# Redesigning a nanobody against a DUF982 protein

The starting design was a 125-residue nanobody that could not be placed with confidence on its target, a DUF982 domain-containing protein from an unclassified Mesorhizobium. All structures and outcomes here were computed, and no affinity was measured.

Target sequence: MATHWFSPPVYVRTDRPGVTYGCNSVEGAAEELLKWTKMGPKWRKAVQVCIDAVEDRATPEEARKAFEAAAKEEGMLLPQ

Starting nanobody: QVQLVESGGGSVQAGGSLRLSCAASGKTEAFNVFGWFRQAPGKEREGVAALRRIRGSTYYADSVKGRFTVSLDNAKNTVYLQMNSLKPEDTALYYCAARLLSSGGYLSPSQYNYWGQGTQVTVSA

Here is the predicted structure of the unmutated complex.
């Protein structure tokens, strides 16, 4: 039920040109991960950590770090 | 490229049993909740059973409690619905569905992102 917030946001580009997303929740991170296509090692880790975090078996900060690494791997990570 | 494929449907007499399977492929690591739904002609799609993968929690519609069991083979990415003591009222097209989030509404069709094409179950009196 409760959203799993984290801070600072992880900024990522989206599939819409010129549109960026400041992701600040595990739920938001998970939805972005589902859009991505490379499915590399960091992506796989981030998906697992996000699922664990929504199940309260990992912290939102762990998910933030894993998502940031996956965003870098996918080429979607933006500087703040 | 997520794909959910149901199988195991068929015809059976009342009191019989069937086991449905749902094989998941694609981005299956992202699925945390699996659900079984059914739709009889002229009726709305209704939730039958659901399972949270990590937590292991299961949820059932009152009409099937004690008769149906949902389970998961995580290694095969396959969800099962064991249906025992079948009744004519169980006749429907059965769908497998999957979602990432575990924020409740496990038997609500609107909460699921990915759907199979369905498998027919027919229970004769």
């Amino acid at each position: 039920m409760a959203t799993h917030w984290f801070s600072p946001p992880v900024y990522v580009r989206t599939d819409r040109p010129g549109v960026t997303y400041g992701c600040n929740s595990v739920e938001g991170a998970a939805e972005e991960l589902l859009k991505w296509t490379k499915m590399g090692p960091k992506w796989r880790k981030a998906v697992q950590v996000c699922i664990d975090a929504v199940e309260d078996r990992a912290t939102p900060e762990e998910a933030r770090k894993a998502f940031e690494a996956a965003a870098k791997e996918e080429g979607m990570l933006l500087p703040q | 490229q997520v794909q959910l494929v149901e199988s195991g449907g068929g015809s059976v007499q009342a009191g019989g049993s069937l086991r449905l399977s749902c094989a998941a492929s694609g981005k299956t690591e992202a699925f945390n909740v699996f659900g079984w739904f059914r739709q009889a002609p002229g009726k709305e799609r209704e939730g039958v059973a659901a399972l949270r993968r990590i937590r292991g929690s299961t949820y059932y519609a009152d009409s099937v409690k004690g008769r149906f069991t949902v389970s998961l083979d995580n290694a095969k990415n396959t969800v099962y619905l064991q249906m025992n003591s079948l009744k004519p009222e169980d006749t429907a097209l059965y769908y497998c569905a999957a979602r990432l989030l575990s924020s409740g509404g496990y038997l609500s069709p609107s909460q699921y992102n990915y759907w199979g094409q369905g498998t027919q179950v027919t229970v004769s009196a």

Residues are numbered sequentially along each chain, rather than by an antibody convention. Every change was made in the nanobody and compared with the running best.

1. When I54→K was introduced, the prediction was tighter binding. The isoleucine had belonged to a complex with no reliable pose, whereas the CDR2 lysine formed a salt bridge with target D52. That pairing may have helped locate the loop, despite the like charge of target R57 nearby. This design became the running best.

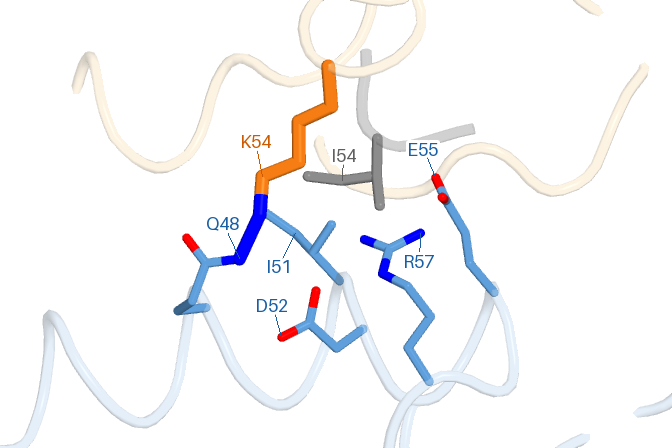
I54→K beside target Q48, I51, D52, E55 and R57, with the old side chain gray, the new one orange and target residues blue. Here and below, any dashes link polar atoms that lie close in one sampled model; the discussion ignores those that don't recur across predictions.

2. The takeaway for E29→Y was that predicted binding deteriorated. The CDR1 glutamate had rested against target W43 and R44, but with tyrosine the binder's placement became uncertain. A bulky ring may have been awkward at this position. The change was dropped.

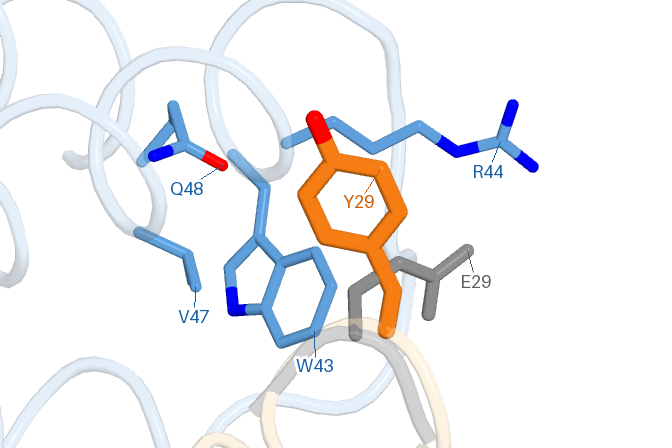
E29→Y with target W43, R44, V47 and Q48.

3. With L100→M engineered into the binder, the target was predicted to find it a far tighter partner. Leucine in CDR3 had lain against target A30, L34 and I51. Methionine kept those contacts and added V47, while binder N32 gained a hydrogen bond to target E55. A flexible, unbranched chain probably fitted this hydrophobic helical surface more closely. The change was carried forward.

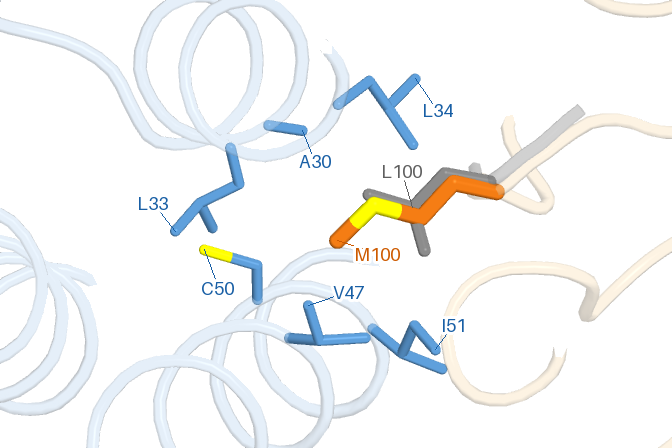
L100→M among target A30, L33, L34, V47, C50 and I51.

4. For modelled binding, A30→F was very harmful. The CDR1 alanine had only grazed target L34, W43 and V47, and phenylalanine left no dependable pose. Although these neighbours were hydrophobic, they apparently offered too little room for a ring. Alanine stayed.

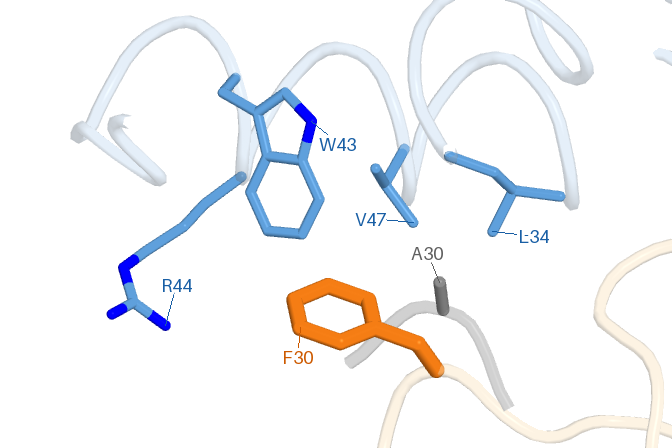
A30→F beside target L34, W43, R44 and V47.

5. Under the E29→Y/Y114→H variant, the computed interaction was disfavoured. Tyrosine 29 spread across target W43, R44, V47 and Q48 but gave up the glutamate's salt bridge to R44. In CDR3, histidine 114 only brushed target L34, against which the tyrosine had packed. Binder A30 and L101 gained contacts, while K27 and N113 lost some. The cost could not be divided between the changes, though tyrosine 29 had already fared poorly alone. Neither was kept.

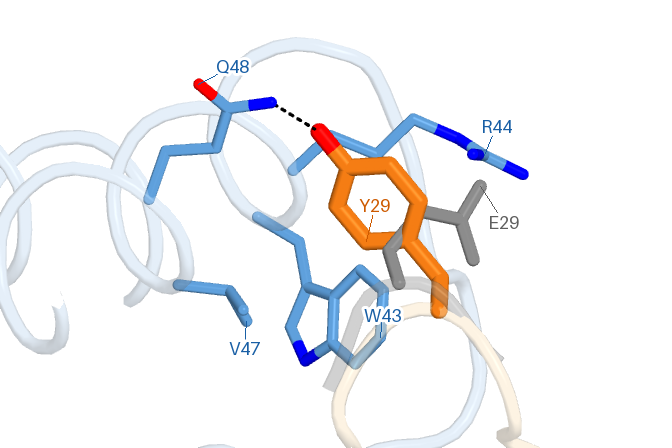
E29→Y with target W43, R44, V47 and Q48.

6. E29→V was annotated as about neutral for predicted affinity. Valine still leaned on target W43 but could not pair with R44. The salt bridge therefore seemed dispensable, suggesting that tyrosine's trouble lay more in its bulk than in the missing charge. The running best stood.

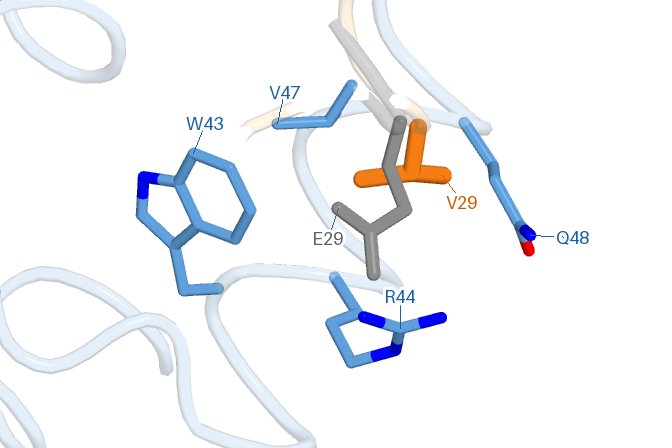
E29→V near target W43, R44, V47 and Q48.

7. Introducing L101→I/S102→F gave much looser binding in the model. Isoleucine kept the CDR3 leucine's contacts with target E27, A30 and V54. Serine 102 had packed against and hydrogen-bonded to target E55, whereas phenylalanine found no lasting partner. Binder R55 gained a hydrogen bond to the E55 backbone, but binder N113 and Y114 left target L34. Losing the serine hydroxyl was a plausible cause, although neither change was tested alone. Both were discarded.

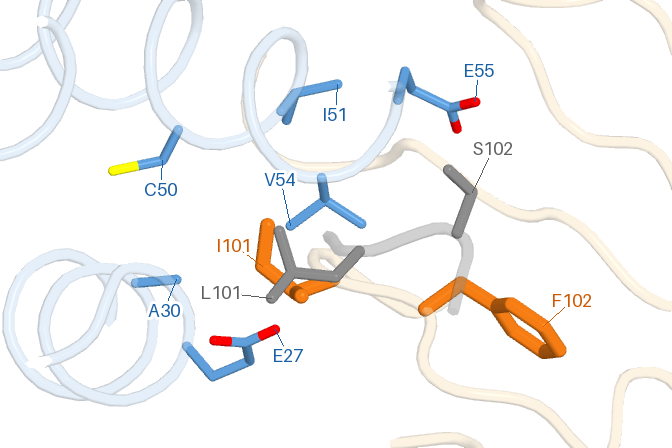
L101→I/S102→F with target E27, A30, C50, I51, V54 and E55.

8. For A30→I, the upshot was that expected binding worsened. Isoleucine pressed against target L34, W43 and V47, which alanine had met only lightly, but binder N113 lost its contact with L34. As with phenylalanine, the extra volume may have disturbed the surrounding fit. The change was not retained.

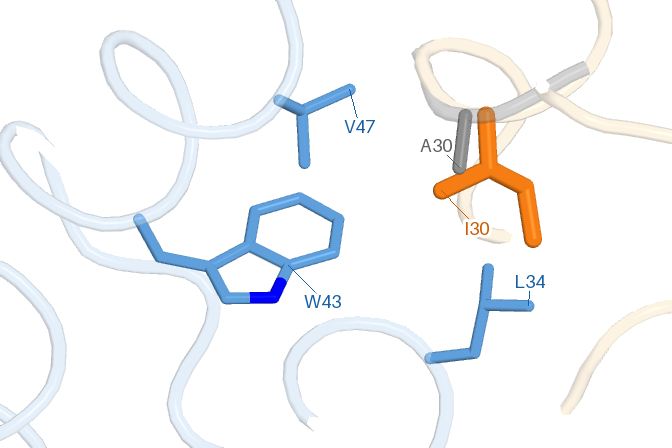
A30→I against target L34, W43 and V47.

9. With L101→Y/Y114→K built in, the binder became a far looser partner by prediction. Leucine 101 had sat on target E27, A30 and V54, and tyrosine 114 on L34; afterwards no pose could be trusted. A larger polar ring or a new charge could each have upset this largely nonpolar packing. Both were set aside.

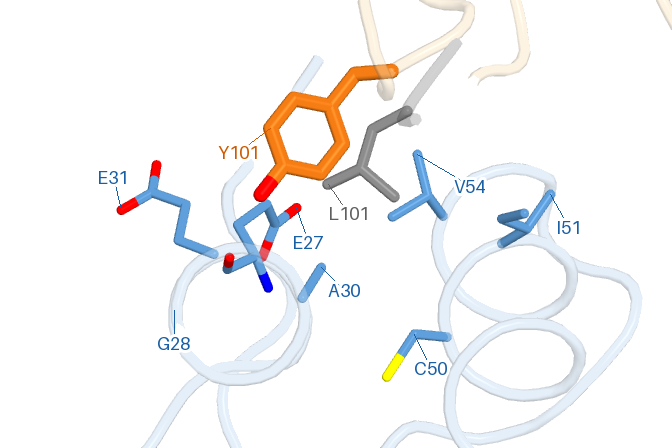
L101→Y near target E27, G28, A30, E31, C50, I51 and V54.

10. For predicted binding, N113→T was beneficial. The CDR3 asparagine had touched target L34, yet threonine made no persistent contact, and binder Y114 also drew back from L34. Binder R55 gained a hydrogen bond to the backbone of target E55, but that bond had also appeared in the much weaker design 7, so the contacts did not fully explain the gain. This became the running best.

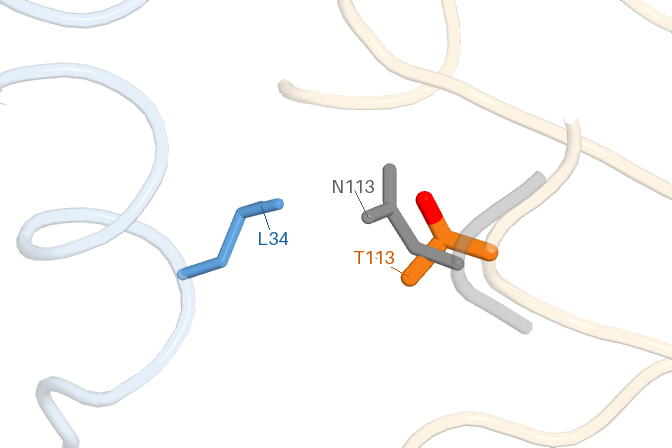
N113→T near target L34.

11. Under N32→D/Y114→P, the modelled interaction was strongly disfavoured. In CDR1, aspartate kept the asparagine's packing on target I51 but replaced its hydrogen bond to E55 with a meeting of negative charges. Proline lost the tyrosine's faint contact with target L34. Binder F31 picked up L34, while R55 lost its bond to the target backbone. Repulsion was a likely contributor, though proline might also have distorted CDR3. Neither change survived.

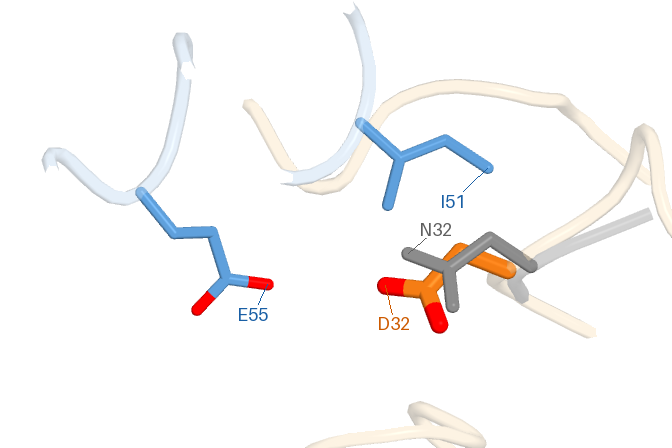
N32→D beside target I51 and E55.

12. The annotation for S103→G was roughly neutral in computed affinity. The CDR3 serine had lain against target M1, which glycine scarcely reached, suggesting that this contact at the target's chain end contributed little. Serine remained.

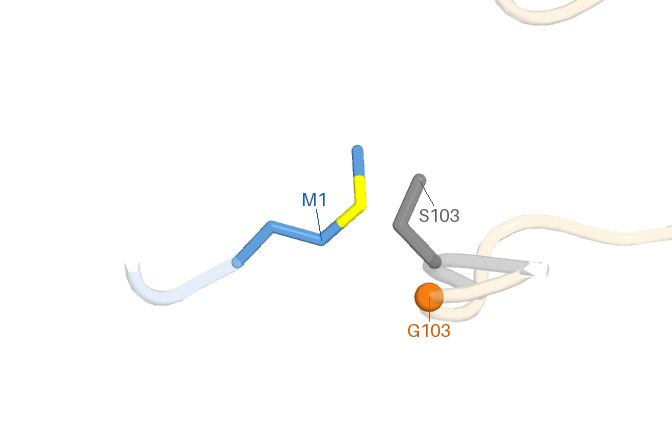
S103→G near target M1.

13. When M100→Y was introduced, much looser binding was predicted. Tyrosine met the same target residues as methionine, A30, L34, V47 and I51, and even hydrogen-bonded to the V47 backbone. The contacts alone did not explain the decline; a rigid, polar-tipped ring may have strained a site that accepted both aliphatic chains. Methionine stayed.

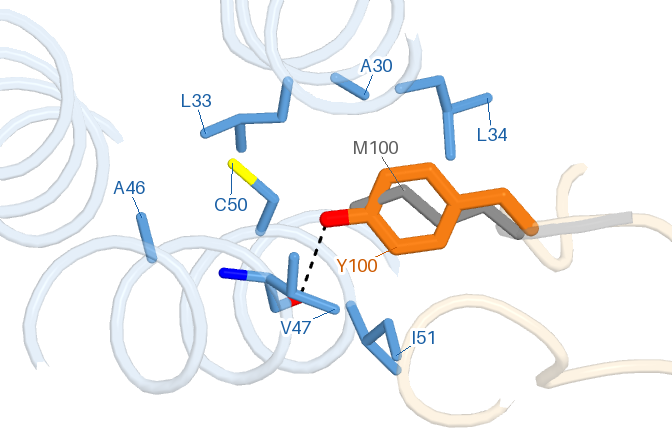
M100→Y among target A30, L33, L34, A46, V47, C50 and I51.

14. The takeaway for R52→Q was that predicted binding held about steady. The CDR2 arginine's salt bridge with target E55 gave way to a glancing contact, while binder R55 settled against E55. With several other partners around that glutamate, the bridge may have been redundant. The running best kept arginine.

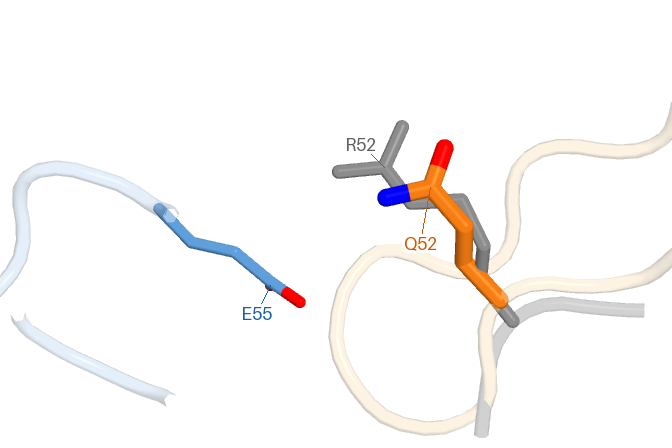
R52→Q beside target E55.

15. With A30→G engineered in, the target was expected to find the binder a far looser partner. Alanine had lightly touched target L34 and V47, and glycine retained only a trace of contact with V47. So small a loss hardly explained the outcome, and added loop flexibility may have mattered. Alanine, preferred over both larger and smaller residues, was retained.

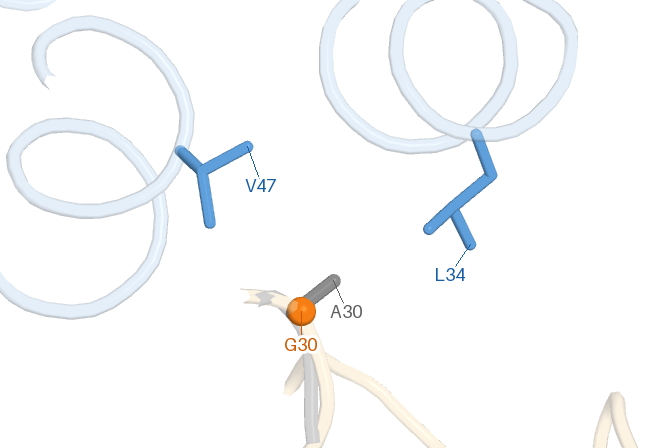
A30→G near target L34 and V47.

16. For computed binding, E29→V/L107→Y was beneficial. Valine gave up the packing and salt bridge with target R44, kept W43, and gained Q48, to which its backbone also hydrogen-bonded. Neither leucine nor tyrosine at CDR3 position 107 held a stable contact with the target. Valine alone had been neutral in an earlier background, so the gain could have reflected that altered setting, an indirect effect of tyrosine, or both. The pair entered the running best.

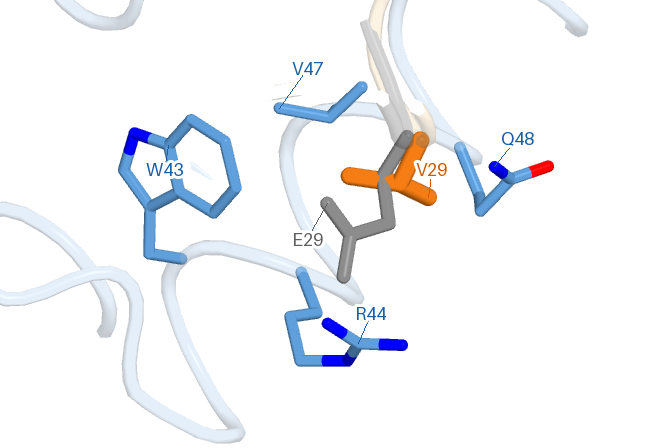
E29→V with target W43, R44, V47 and Q48.

17. Under L101→D, the predicted interaction was heavily disfavoured. Leucine had covered target E27, A30, I51 and V54, but aspartate left the binder without a credible pose. A carboxylate was probably ill suited to a nonpolar patch bordered by a glutamate. Leucine was kept.

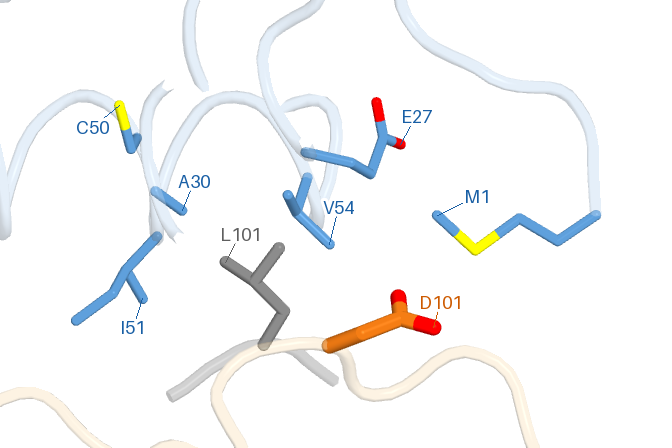
L101→D near target M1, E27, A30, C50, I51 and V54.

18. S103→G, made on the newer running best, was annotated as about neutral for expected affinity. Serine and glycine both just skimmed target M1 and V54, and binder L101 gained contact with target C50. The side chain at 103 again appeared to matter little, and the change was not adopted.

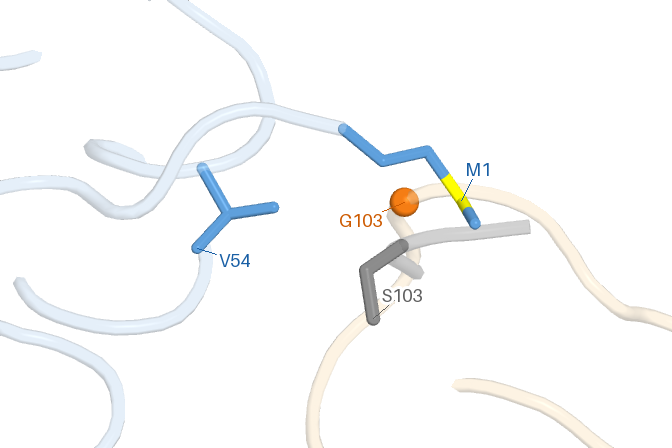
S103→G near target M1 and V54.

The best design overall was design 16, carrying E29→V/I54→K/L100→M/L107→Y/N113→T. It had a confidently modelled interface and was predicted to bind far better than the start.

Final nanobody: QVQLVESGGGSVQAGGSLRLSCAASGKTVAFNVFGWFRQAPGKEREGVAALRRKRGSTYYADSVKGRFTVSLDNAKNTVYLQMNSLKPEDTALYYCAARMLSSGGYYSPSQYTYWGQGTQVTVSA

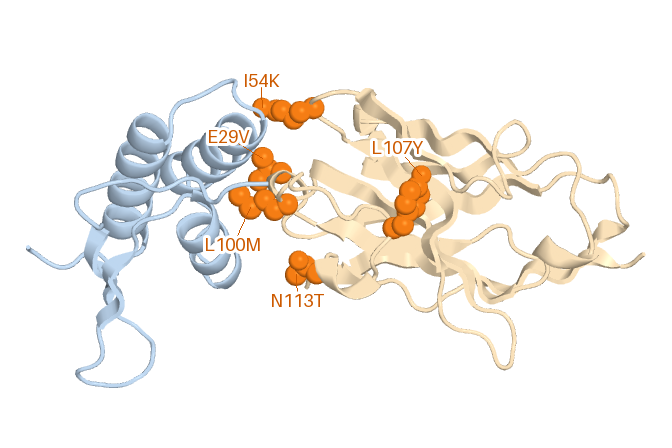
The final complex, with the target pale blue, the binder pale orange and side chains that differ from the start as orange spheres.

The predictions favoured a hydrophobic centre with polar contacts around it. Flexible methionine at binder 100 covered target A30, L34, V47 and I51, and leucine at 101 extended that cover to E27 and V54. Alanine suited binder 30, and valine or glutamate suited 29, beside target W43. Binder K27, never varied, lay on target M39 and W43 and hydrogen-bonded to the backbone of L34 and W36.

On the polar side, the predictions favoured lysine at binder 54, which paired with target D52 and hydrogen-bonded to Q48. Target E55 was met by the small neutral donors N32 and S102, with support from binder R52 and R55, although R52 proved replaceable, as did S103. Threonine at 113 helped without steady contact. The changes to avoid were aromatic rings at 29, 30 and 100, isoleucine or glycine at 30, and aspartate at 101. Aspartate at 32, tyrosine at 101 and phenylalanine at 102 were also suspect, though each was seen only alongside another change.